# Exploring a minibinder for ribosomal RNA small subunit methyltransferase G

The target is ribosomal RNA small subunit methyltransferase G from Suttonella.

Target sequence: MHSKTVSAYLEEGLKQLTFNLPLNGQEKLMTYLALLNKWNKVHNLSAIREEKEQIRIHLLDCLAVVPFVKDKDTLADIGTGAGLPGLILSIVFPDKKIYLVESNRKKVAFLREVKRVLDLEKVEIVSARVESWQPPKPLPIILSRAVAKIDTFLKLTEHLGAEDARWALMKAHNDEVCTYPGFVISRIESVEVPLLEAPRLWIEISREGKLS

Starting binder: NPEIEELAEKVAEFLKRADEGSEEVADEVILIGFRLFIDNDTEEAEEFFKYLLDLADEYLEELERRR

Predicted structure:
Amino acid sequence: MHSKTVSAYLEEGLKQLTFNLPLNGQEKLMTYLALLNKWNKVHNLSAIREEKEQIRIHLLDCLAVVPFVKDKDTLADIGTGAGLPGLILSIVFPDKKIYLVESNRKKVAFLREVKRVLDLEKVEIVSARVESWQPPKPLPIILSRAVAKIDTFLKLTEHLGAEDARWALMKAHNDEVCTYPGFVISRIESVEVPLLEAPRLWIEISREGKLS
Amino acid sequence: NPEIEELAEKVAEFLKRADEGSEEVADEVILIGFRLFIDNDTEEAEEFFKYLLDLADEYLEELERRR
């Protein structure tokens, strides 16, 4: 399906990462894009249609945050949409328990087929509104690329996290402040995404009194 | 074609569930449509998947009217 030129572009980006993909990881990433593009022919899931841009924004952007989540065995991706970043993280970490939280029925169907085709055994698709969902244990990492406002994210998700949990947003700009009671921004990192010229931000938020 | 026969059986199973009034029928119809399109990559499969998405929406609207 994909040209050798597109596959080589992904490989170029992968070489700039500080980690190696597991066995068949690159093949799984390319399969994800193929499935996304088949879905997009029928129902718009992502506006990005150019293949090299998909590699940068859908794959490499998600892969660039791997260092921030590698230390924990469980996380949730809130409003995961096309499974970004959660599906990409599950390809990198096949042994992590990753919850993909999405309430849109059609998006959930897409996520389920991707999980099946890629054999992502530890992915759990949560077809629910996040405020109505409770995981079996408090989570160590709750992240989103979809939610723009810190206070909204915390209001929807504070019930999910352990006392020492990290909430994280993947953003282009830091024009937000945290005014939600009991929480503070604990970390802001500039993220260099392979083959993408503009840096991205990883913004972490923690409960007050849990900063070290 | 054995693949088509399998899909026909799955559609028949989902129609049986539709008679039971379950919202999950919509989920299964959507999955069948997408899986068919994955496996066949034809304009006909693409159009059928689009039709099944519309059918799922119609089914869910009808289910709401019954409540």
């Amino acid at each position: 399906m994909h040209s050798k030129t597109v596959s080589a572009y992904l490989e170029e980006g992968l070489k700039q990462l500080t980690f190696n993909l597991p066995l068949n990881g690159q093949e799984k990433l390319m399969t994800y894009l193929a499935l996304l593009n088949k879905w997009n022919k029928v129902h718009n899931l992502s506006a990005i249609r150019e293949e090299k841009e998909q590699i940068r924004i859908h794959l490499l952007d998600c892969l660039a945050v791997v260092p921030f989540v590698k230390d924990k065995d469980t996380l949730a991706d809130i409003g995961t949409g096309a499974g970004l970043p959660g599906l990409i993280l599950s390809i990198v970490f096949p042994d992590k328990k990753i919850y993909l939280v999405e309430s849109n029925r059609k998006k959930v169907a897409f996520l389920r087929e991707v999980k099946r085709v890629l054999d992502l055994e530890k992915v759990e698709i949560v077809s629910a509104r996040v405020e109505s969902w409770q995981p079996p244990k408090p989570l160590p990492i709750i992240l989103s690329r979809a939610v723009a406002k810190i206070d909204t994210f915390l209001k929807l998700t504070e019930h999910l996290g352990a006392e020492d949990a990290r909430w994280a947003l993947m953003k282009a700009h830091n024009d937000e402040v945290c005014t939600y009671p009991g929480f503070v921004i604990s970390r802001i990192e500039s993220v260099e995404v392979p083959l993408l010229e503009a840096p991205r931000l990883w913004i972490e938020i923690s409960r007050e009194g849990k900063l070290s | 074609n054995p693949e088509i026969e399998e899909l026909a059986e799955k559609v028949a199973e989902f129609l049986k569930r539709a008679d039971e009034g379950s919202e999950e029928v919509a989920d299964e119809v959507i999955l069948i449509g997408f899986r068919l399109f994955i496996d066949n990559d034809t304009e006909e499969a693409e159009e059928f998947f689009k039709y099944l998405l519309d059918l799922a929406d119609e089914y869910l609207e009808e289910l709401e009217r019954r409540r």

Every structure and binding outcome here is a computed prediction, not a measurement.

## 1. Phe34 to Ile, Leu60 to Asp

With binder Phe34 changed to Ile and Leu60 to Asp, is binding tighter or looser than in the starting design, our template?

Prediction: Much looser. In the template, Phe34 nestles among target Lys38, Trp39, Phe110 and Glu113, while Leu60 leans on target Arg105. The variant has no reliable bound structure, so its contacts cannot explain the drop. Losing a ring beside the target's aromatic residues is one plausible cause. The template stays.

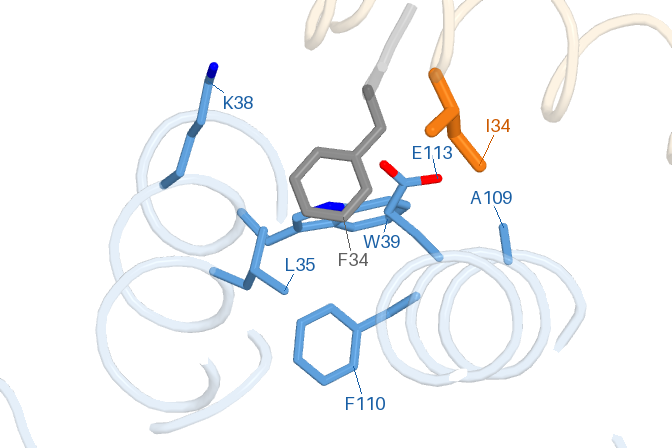
Binder Phe34 to Ile, with the old side chain gray, the new one orange, and target residues including Trp39, Phe110 and Glu113 blue. Dashes in these pictures mark polar contacts in a single prediction; the text goes by what most predictions agree on, which may be fewer bonds.

## 2. Glu46 to Ser, Phe49 to Trp

Does changing binder Glu46 to Ser and Phe49 to Trp do anything to binding?

Prediction: Yes, it weakens it greatly. Glu46 originally touches target Lys41, and Phe49 meets target Trp39 and Val42. The larger Trp may not fit there, but the variant cannot be placed with enough certainty to tell. Neither change is kept.

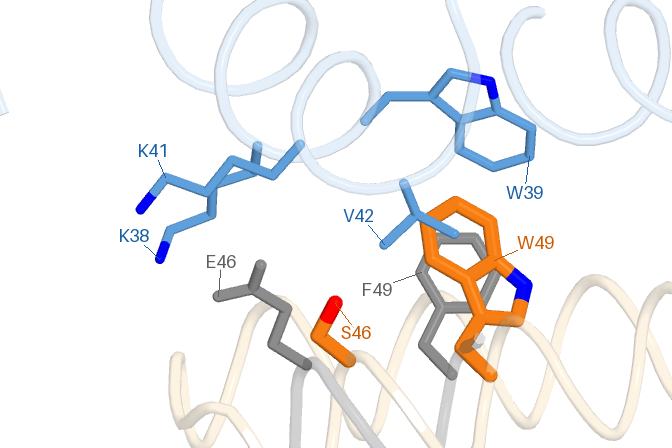
Binder Phe49 to Trp and Glu46 to Ser, near target Trp39, Lys41 and Val42.

## 3. Phe37 to Trp, Ile38 to Val

Does changing binder Phe37 to Trp and Ile38 to Val reduce binding?

Prediction: No, it increases it. Like Phe, Trp37 lies against target Lys38, Lys41 and Val42, although a backbone hydrogen bond to Lys38 disappears. Its broader ring may cover the lysines' carbon chains better. Binder Val38 retains the contact with target Leu35 and also reaches Glu113.

Nearby, binder Asp39 gains a salt bridge to target Arg116 while nearing the like-charged Glu113, and binder Glu46 stops nestling against target Lys41. Either change could be responsible, and both enter the template.

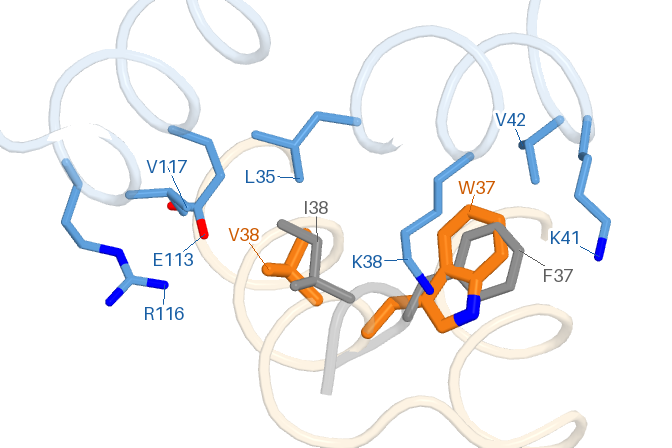
Binder Phe37 to Trp and Ile38 to Val, near target Leu35, Lys38, Lys41, Val42 and Glu113.

## 4. Asp41 to Pro, Leu60 to Gly

What happens to binding if binder Asp41 goes to Pro and Leu60 to Gly?

Prediction: It gets much weaker. No dependable complex emerges, so the reasons are inferred. Proline cannot make the salt bridge from loop residue Asp41 to target Lys38. Glycine has no side chain to offer target Arg105 and tends to destabilize helices. The template is unchanged.

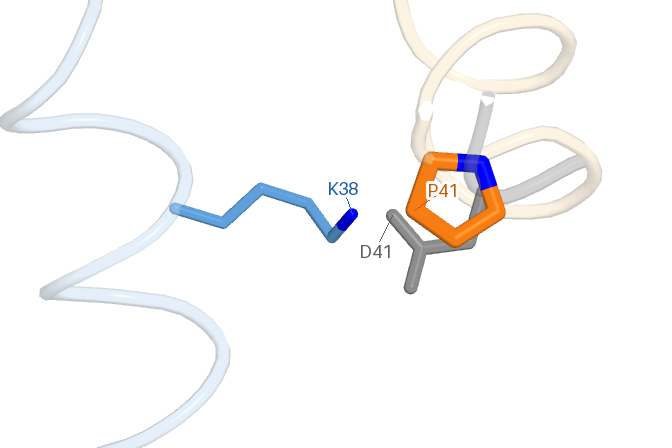
Binder Asp41 to Pro, overlaid on the template's pose beside target Lys38.

## 5. Lys50 to Met, Leu53 to Gln

Could Lys50 to Met and Leu53 to Gln give the binder a tighter hold?

Prediction: No, a far looser hold. Met50 touches target Val42, as Lys did. Gln53 gives up leucine's contact with target Lys106 for Val42 and His43, hydrogen bonding to the latter. That bond may not repay the cost of taking a polar amide out of water, though Met50 could also contribute. Both changes are dropped.

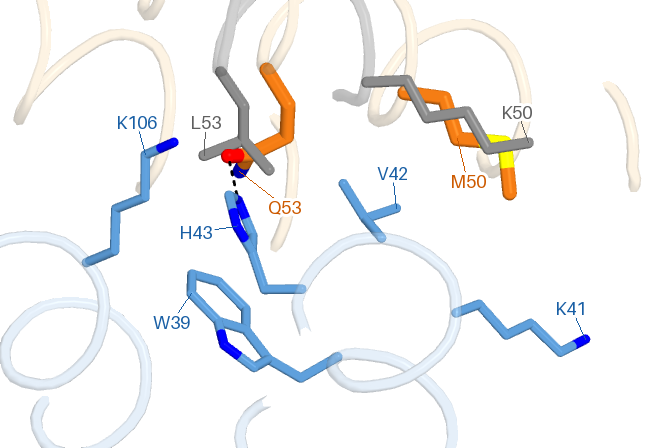
Binder Leu53 to Gln and Lys50 to Met, near target Val42, His43 and Lys106.

## 6. Phe34 to Tyr, Leu60 to His

How does a binder with Phe34 to Tyr and Leu60 to His stack up against the template?

Prediction: Far behind it. Tyr adds a hydroxyl where Phe34 meets target Trp39, Phe110 and Glu113, and His puts a polar ring where Leu60 meets target Arg105. Either site may prefer a nonpolar group, but the variant's placement is too uncertain to show this. The template stands.

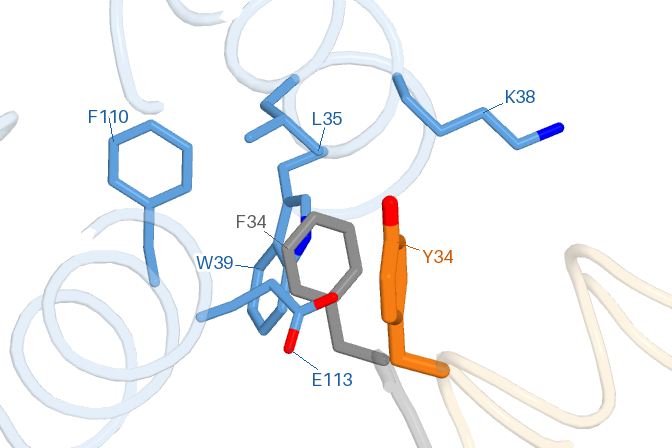
Binder Phe34 to Tyr, near target Trp39, Phe110 and Glu113.

## 7. Arg35 to Lys, Leu53 to Phe

Does the binder hold more tightly or more loosely with Arg35 to Lys and Leu53 to Phe?

Prediction: More loosely. Lys35 still touches target Glu113 and Arg116 but lacks arginine's salt bridge to Glu113, perhaps leaving repulsion from Arg116 uncompensated. Phe53 keeps leucine's contact with target Lys106 and adds Trp39, Val42 and His43. Meanwhile, binder Glu46 loses a salt bridge to target Lys41, and binder Leu60 leaves target Arg105. Neither change carries forward.

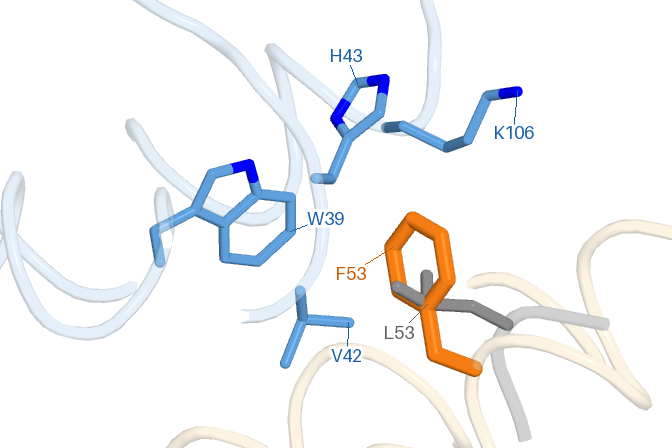
Binder Leu53 to Phe, near target Trp39, Val42, His43 and Lys106.

## 8. Asp27 to Tyr, Arg35 to Leu

Does changing binder Asp27 to Tyr and Arg35 to Leu affect binding at all?

Prediction: Yes, it weakens it sharply. Tyr27 reaches target Val108, Ala109 and Arg112, but binder positions 27 and 23 both lose their salt bridges to target Arg105. Leu35 makes no lasting contact, whereas Arg paired with target Glu113. The new nonpolar contacts apparently cannot replace these charge pairs, and the template stays.

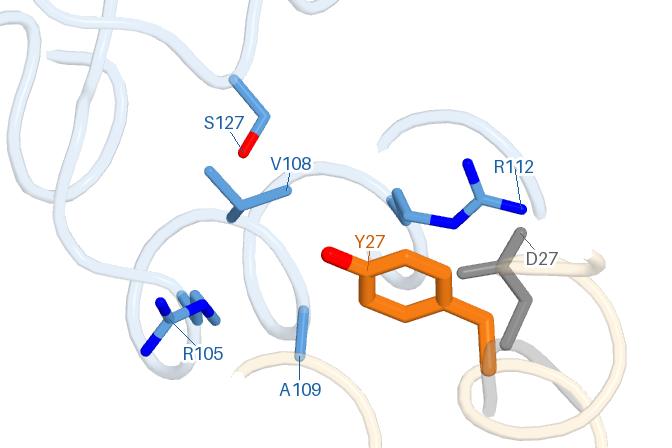
Binder Asp27 to Tyr, with the template overlaid on the new pose, near target Arg105, Val108, Ala109 and Arg112.

## 9. Arg35 to Leu, Phe49 to Ile

Does changing binder Arg35 to Leu and Phe49 to Ile reduce binding?

Prediction: Yes, by a lot. Leu cannot form the salt bridge to target Glu113, and Ile removes the ring beside target Trp39 and Val42. Either loss could matter, but there is no trustworthy bound structure to check. Both changes are discarded.

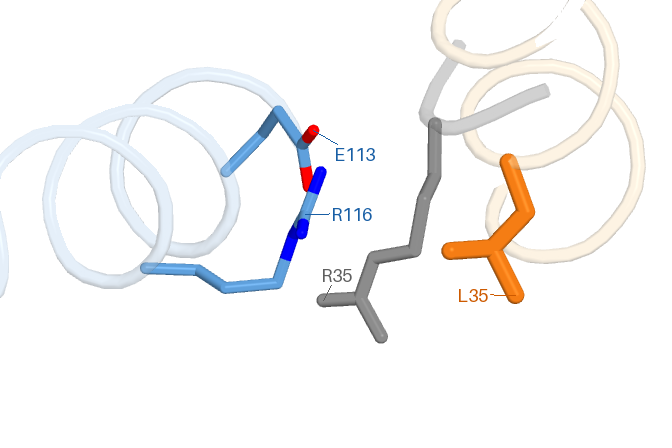
Binder Arg35 to Leu, overlaid on the template's pose beside target Glu113 and Arg116.

## 10. Asp27 to Glu, Leu36 to Phe

What happens to binding with Asp27 to Glu and Leu36 to Phe in the binder?

Prediction: It improves. Glu27 keeps aspartate's salt bridge to target Arg105, adds one to Arg112, touches Val108 and hydrogen bonds to Ser127. Binder Ile30 also gains contact with target Trp39. Position 36 has no persistent target contact before or after, so glutamate's extra reach is the likelier explanation, although it is not tested alone here. Both changes join the template.

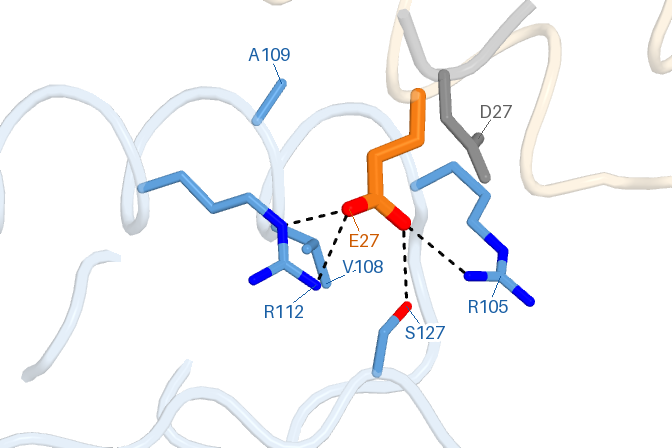
Binder Asp27 to Glu, near target Arg105, Val108, Arg112 and Ser127.

## 11. Glu24 to Asp, Leu53 to Tyr

Could Glu24 to Asp and Leu53 to Tyr tighten the binder's hold?

Prediction: No, the hold stays similar. Asp24 forms a salt bridge with target Arg105, which Glu only grazed. Tyr53 adds target Trp39 and Val42 to leucine's contacts with His43 and Lys106. Losses may offset these gains: binder Glu27 drops its hydrogen bond to target Ser127, and binder Glu46 its salt bridge to target Lys41. The template is retained.

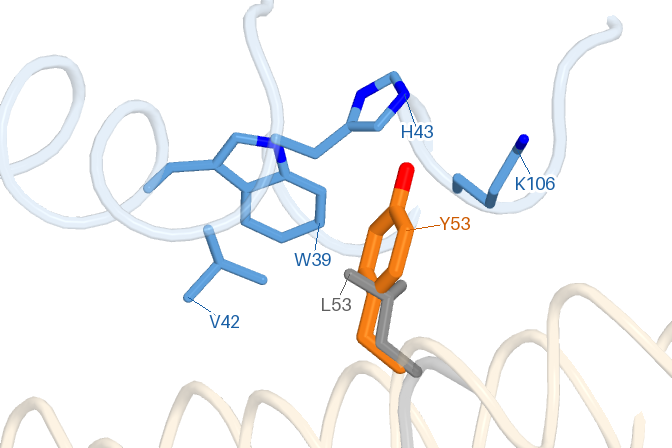
Binder Leu53 to Tyr, near target Trp39, Val42, His43 and Lys106.

## 12. Glu23 to Asn, Glu27 to Asp

How does a binder with Glu23 to Asn and Glu27 to Asp compare with the template?

Prediction: Behind it. Asn23 trades a salt bridge with target Arg105 for a backbone hydrogen bond. Asp27 still pairs with that arginine but no longer reaches target Val108, Arg112 or Ser127. This fits a preference for the longer acid at position 27, though the lost charge at 23 may also count. Both glutamates stay.

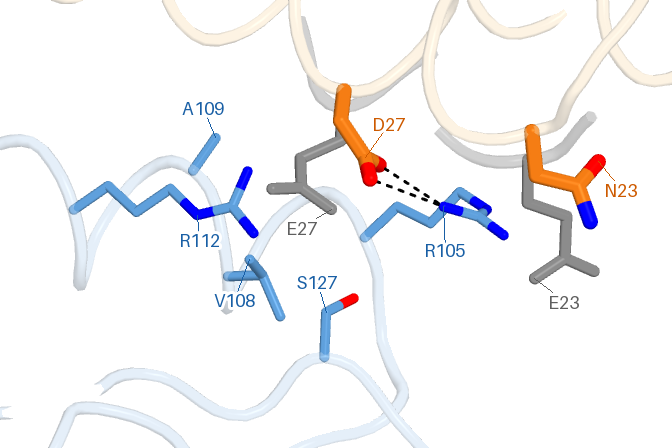
Binder Glu27 to Asp and Glu23 to Asn, near target Arg105, Val108, Arg112 and Ser127.

## 13. Val25 to Ala, Leu53 to Tyr

Is binding tighter or looser with binder Val25 changed to Ala and Leu53 to Tyr?

Prediction: Tighter. Tyr53 keeps leucine's contacts with target His43 and Lys106 and adds Trp39. Neither residue at position 25 engages the target steadily. Binder Glu28 gains a salt bridge to target Arg112, while binder Glu27 picks up target Ala109 and loses its hydrogen bond to Ser127.

Tyr53 brings no net gain alongside Asp24 in variant 11, so the accompanying change seems to matter, in a way the contacts do not settle. Both changes enter the template.

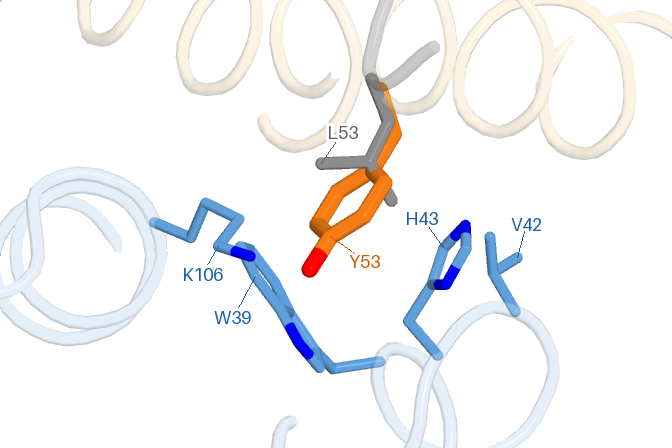
Binder Leu53 to Tyr, beside target Trp39, Val42, His43 and Lys106.

## 14. Phe34 to Ile, Asp39 to Gln

Does changing binder Phe34 to Ile and Asp39 to Gln do anything to binding?

Prediction: Yes, it weakens it greatly. Ile34 still touches target Trp39 and Glu113 but misses Lys38 and Phe110, suggesting that it fills the site less well than the ring. Gln39 escapes aspartate's like-charge encounter with target Glu113 but also loses the salt bridge to Arg116. The template stands.

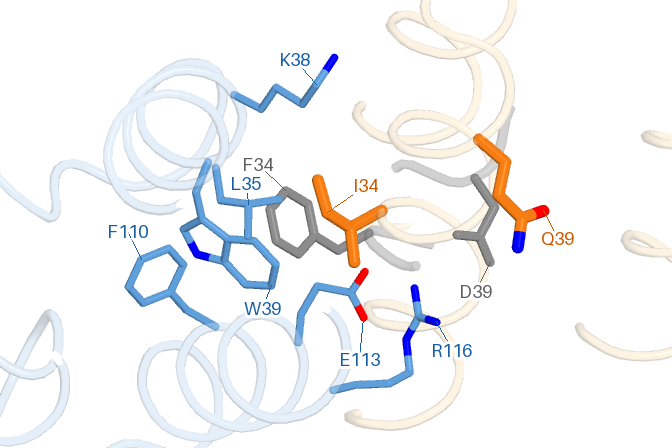
Binder Phe34 to Ile and Asp39 to Gln, near target Lys38, Trp39, Phe110, Glu113 and Arg116.

## 15. Leu7 to Val, Glu46 to Lys

Does changing binder Leu7 to Val and Glu46 to Lys reduce binding?

Prediction: No, binding holds about level. Position 7 makes no lasting target contact either way. Lys46 exchanges the salt bridge to target Lys41 for contact with Val42. Binder Glu24 gains a bridge to target Arg105, while binder Glu28 loses its own to target Arg112. The charge pair at position 46 thus appears replaceable. Neither change is adopted.

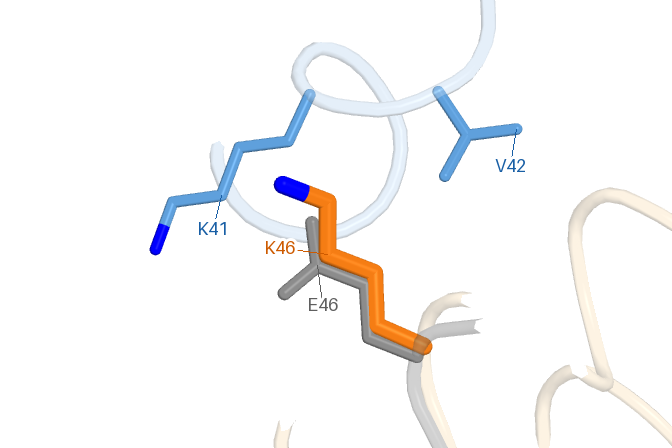
Binder Glu46 to Lys, near target Lys41 and Val42.

## The resulting design

The best design is variant 13, predicted to bind far better than the start. It carries Val25 to Ala, Asp27 to Glu, Leu36 to Phe, Phe37 to Trp, Ile38 to Val and Leu53 to Tyr, and its interface is modelled with confidence.

Final binder: NPEIEELAEKVAEFLKRADEGSEEAAEEVILIGFRFWVDNDTEEAEEFFKYLYDLADEYLEELERRR

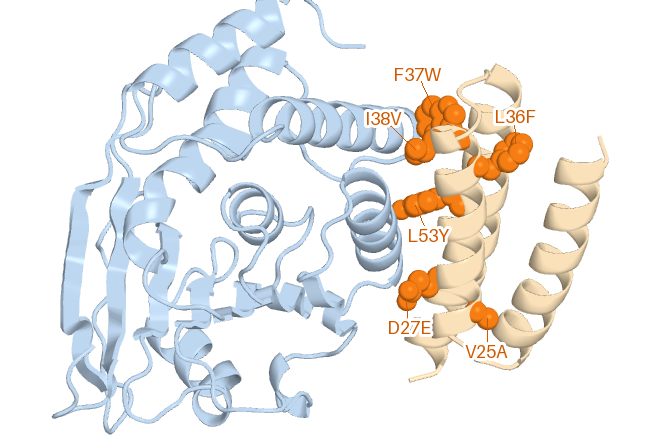
The whole final complex, with the target pale blue, the binder pale orange and side chains that differ from the start as orange spheres.

## What this target wants from a binder

The predictions favor an aromatic core on the binder's second and third helices. Binder Phe34, Phe49 and Tyr53, joined by Ile30, gather around target Trp39. Binder Trp37 covers target Lys38, Lys41 and Val42, and the small, nonpolar binder Val38 meets target Leu35.

Around this core, they favor complementary charges with enough reach. Binder Glu23 and Glu27 pair with target Arg105, and Glu27 extends to target Arg112. Binder Arg35, Asp39, Asp41 and Asp57 pair with target Glu113, Arg116, Lys38 and Lys106, respectively. Binder position 46 seems to accept either charge.

Because the changes come in pairs, single-position lessons remain inferences. Still, every variant replacing binder Phe34, Arg35, Phe49 or Leu60 is predicted to bind more weakly. The predictions favor keeping those residues, and avoiding Gln at position 53 or the loss of the acids at 23, 27, 39 and 41.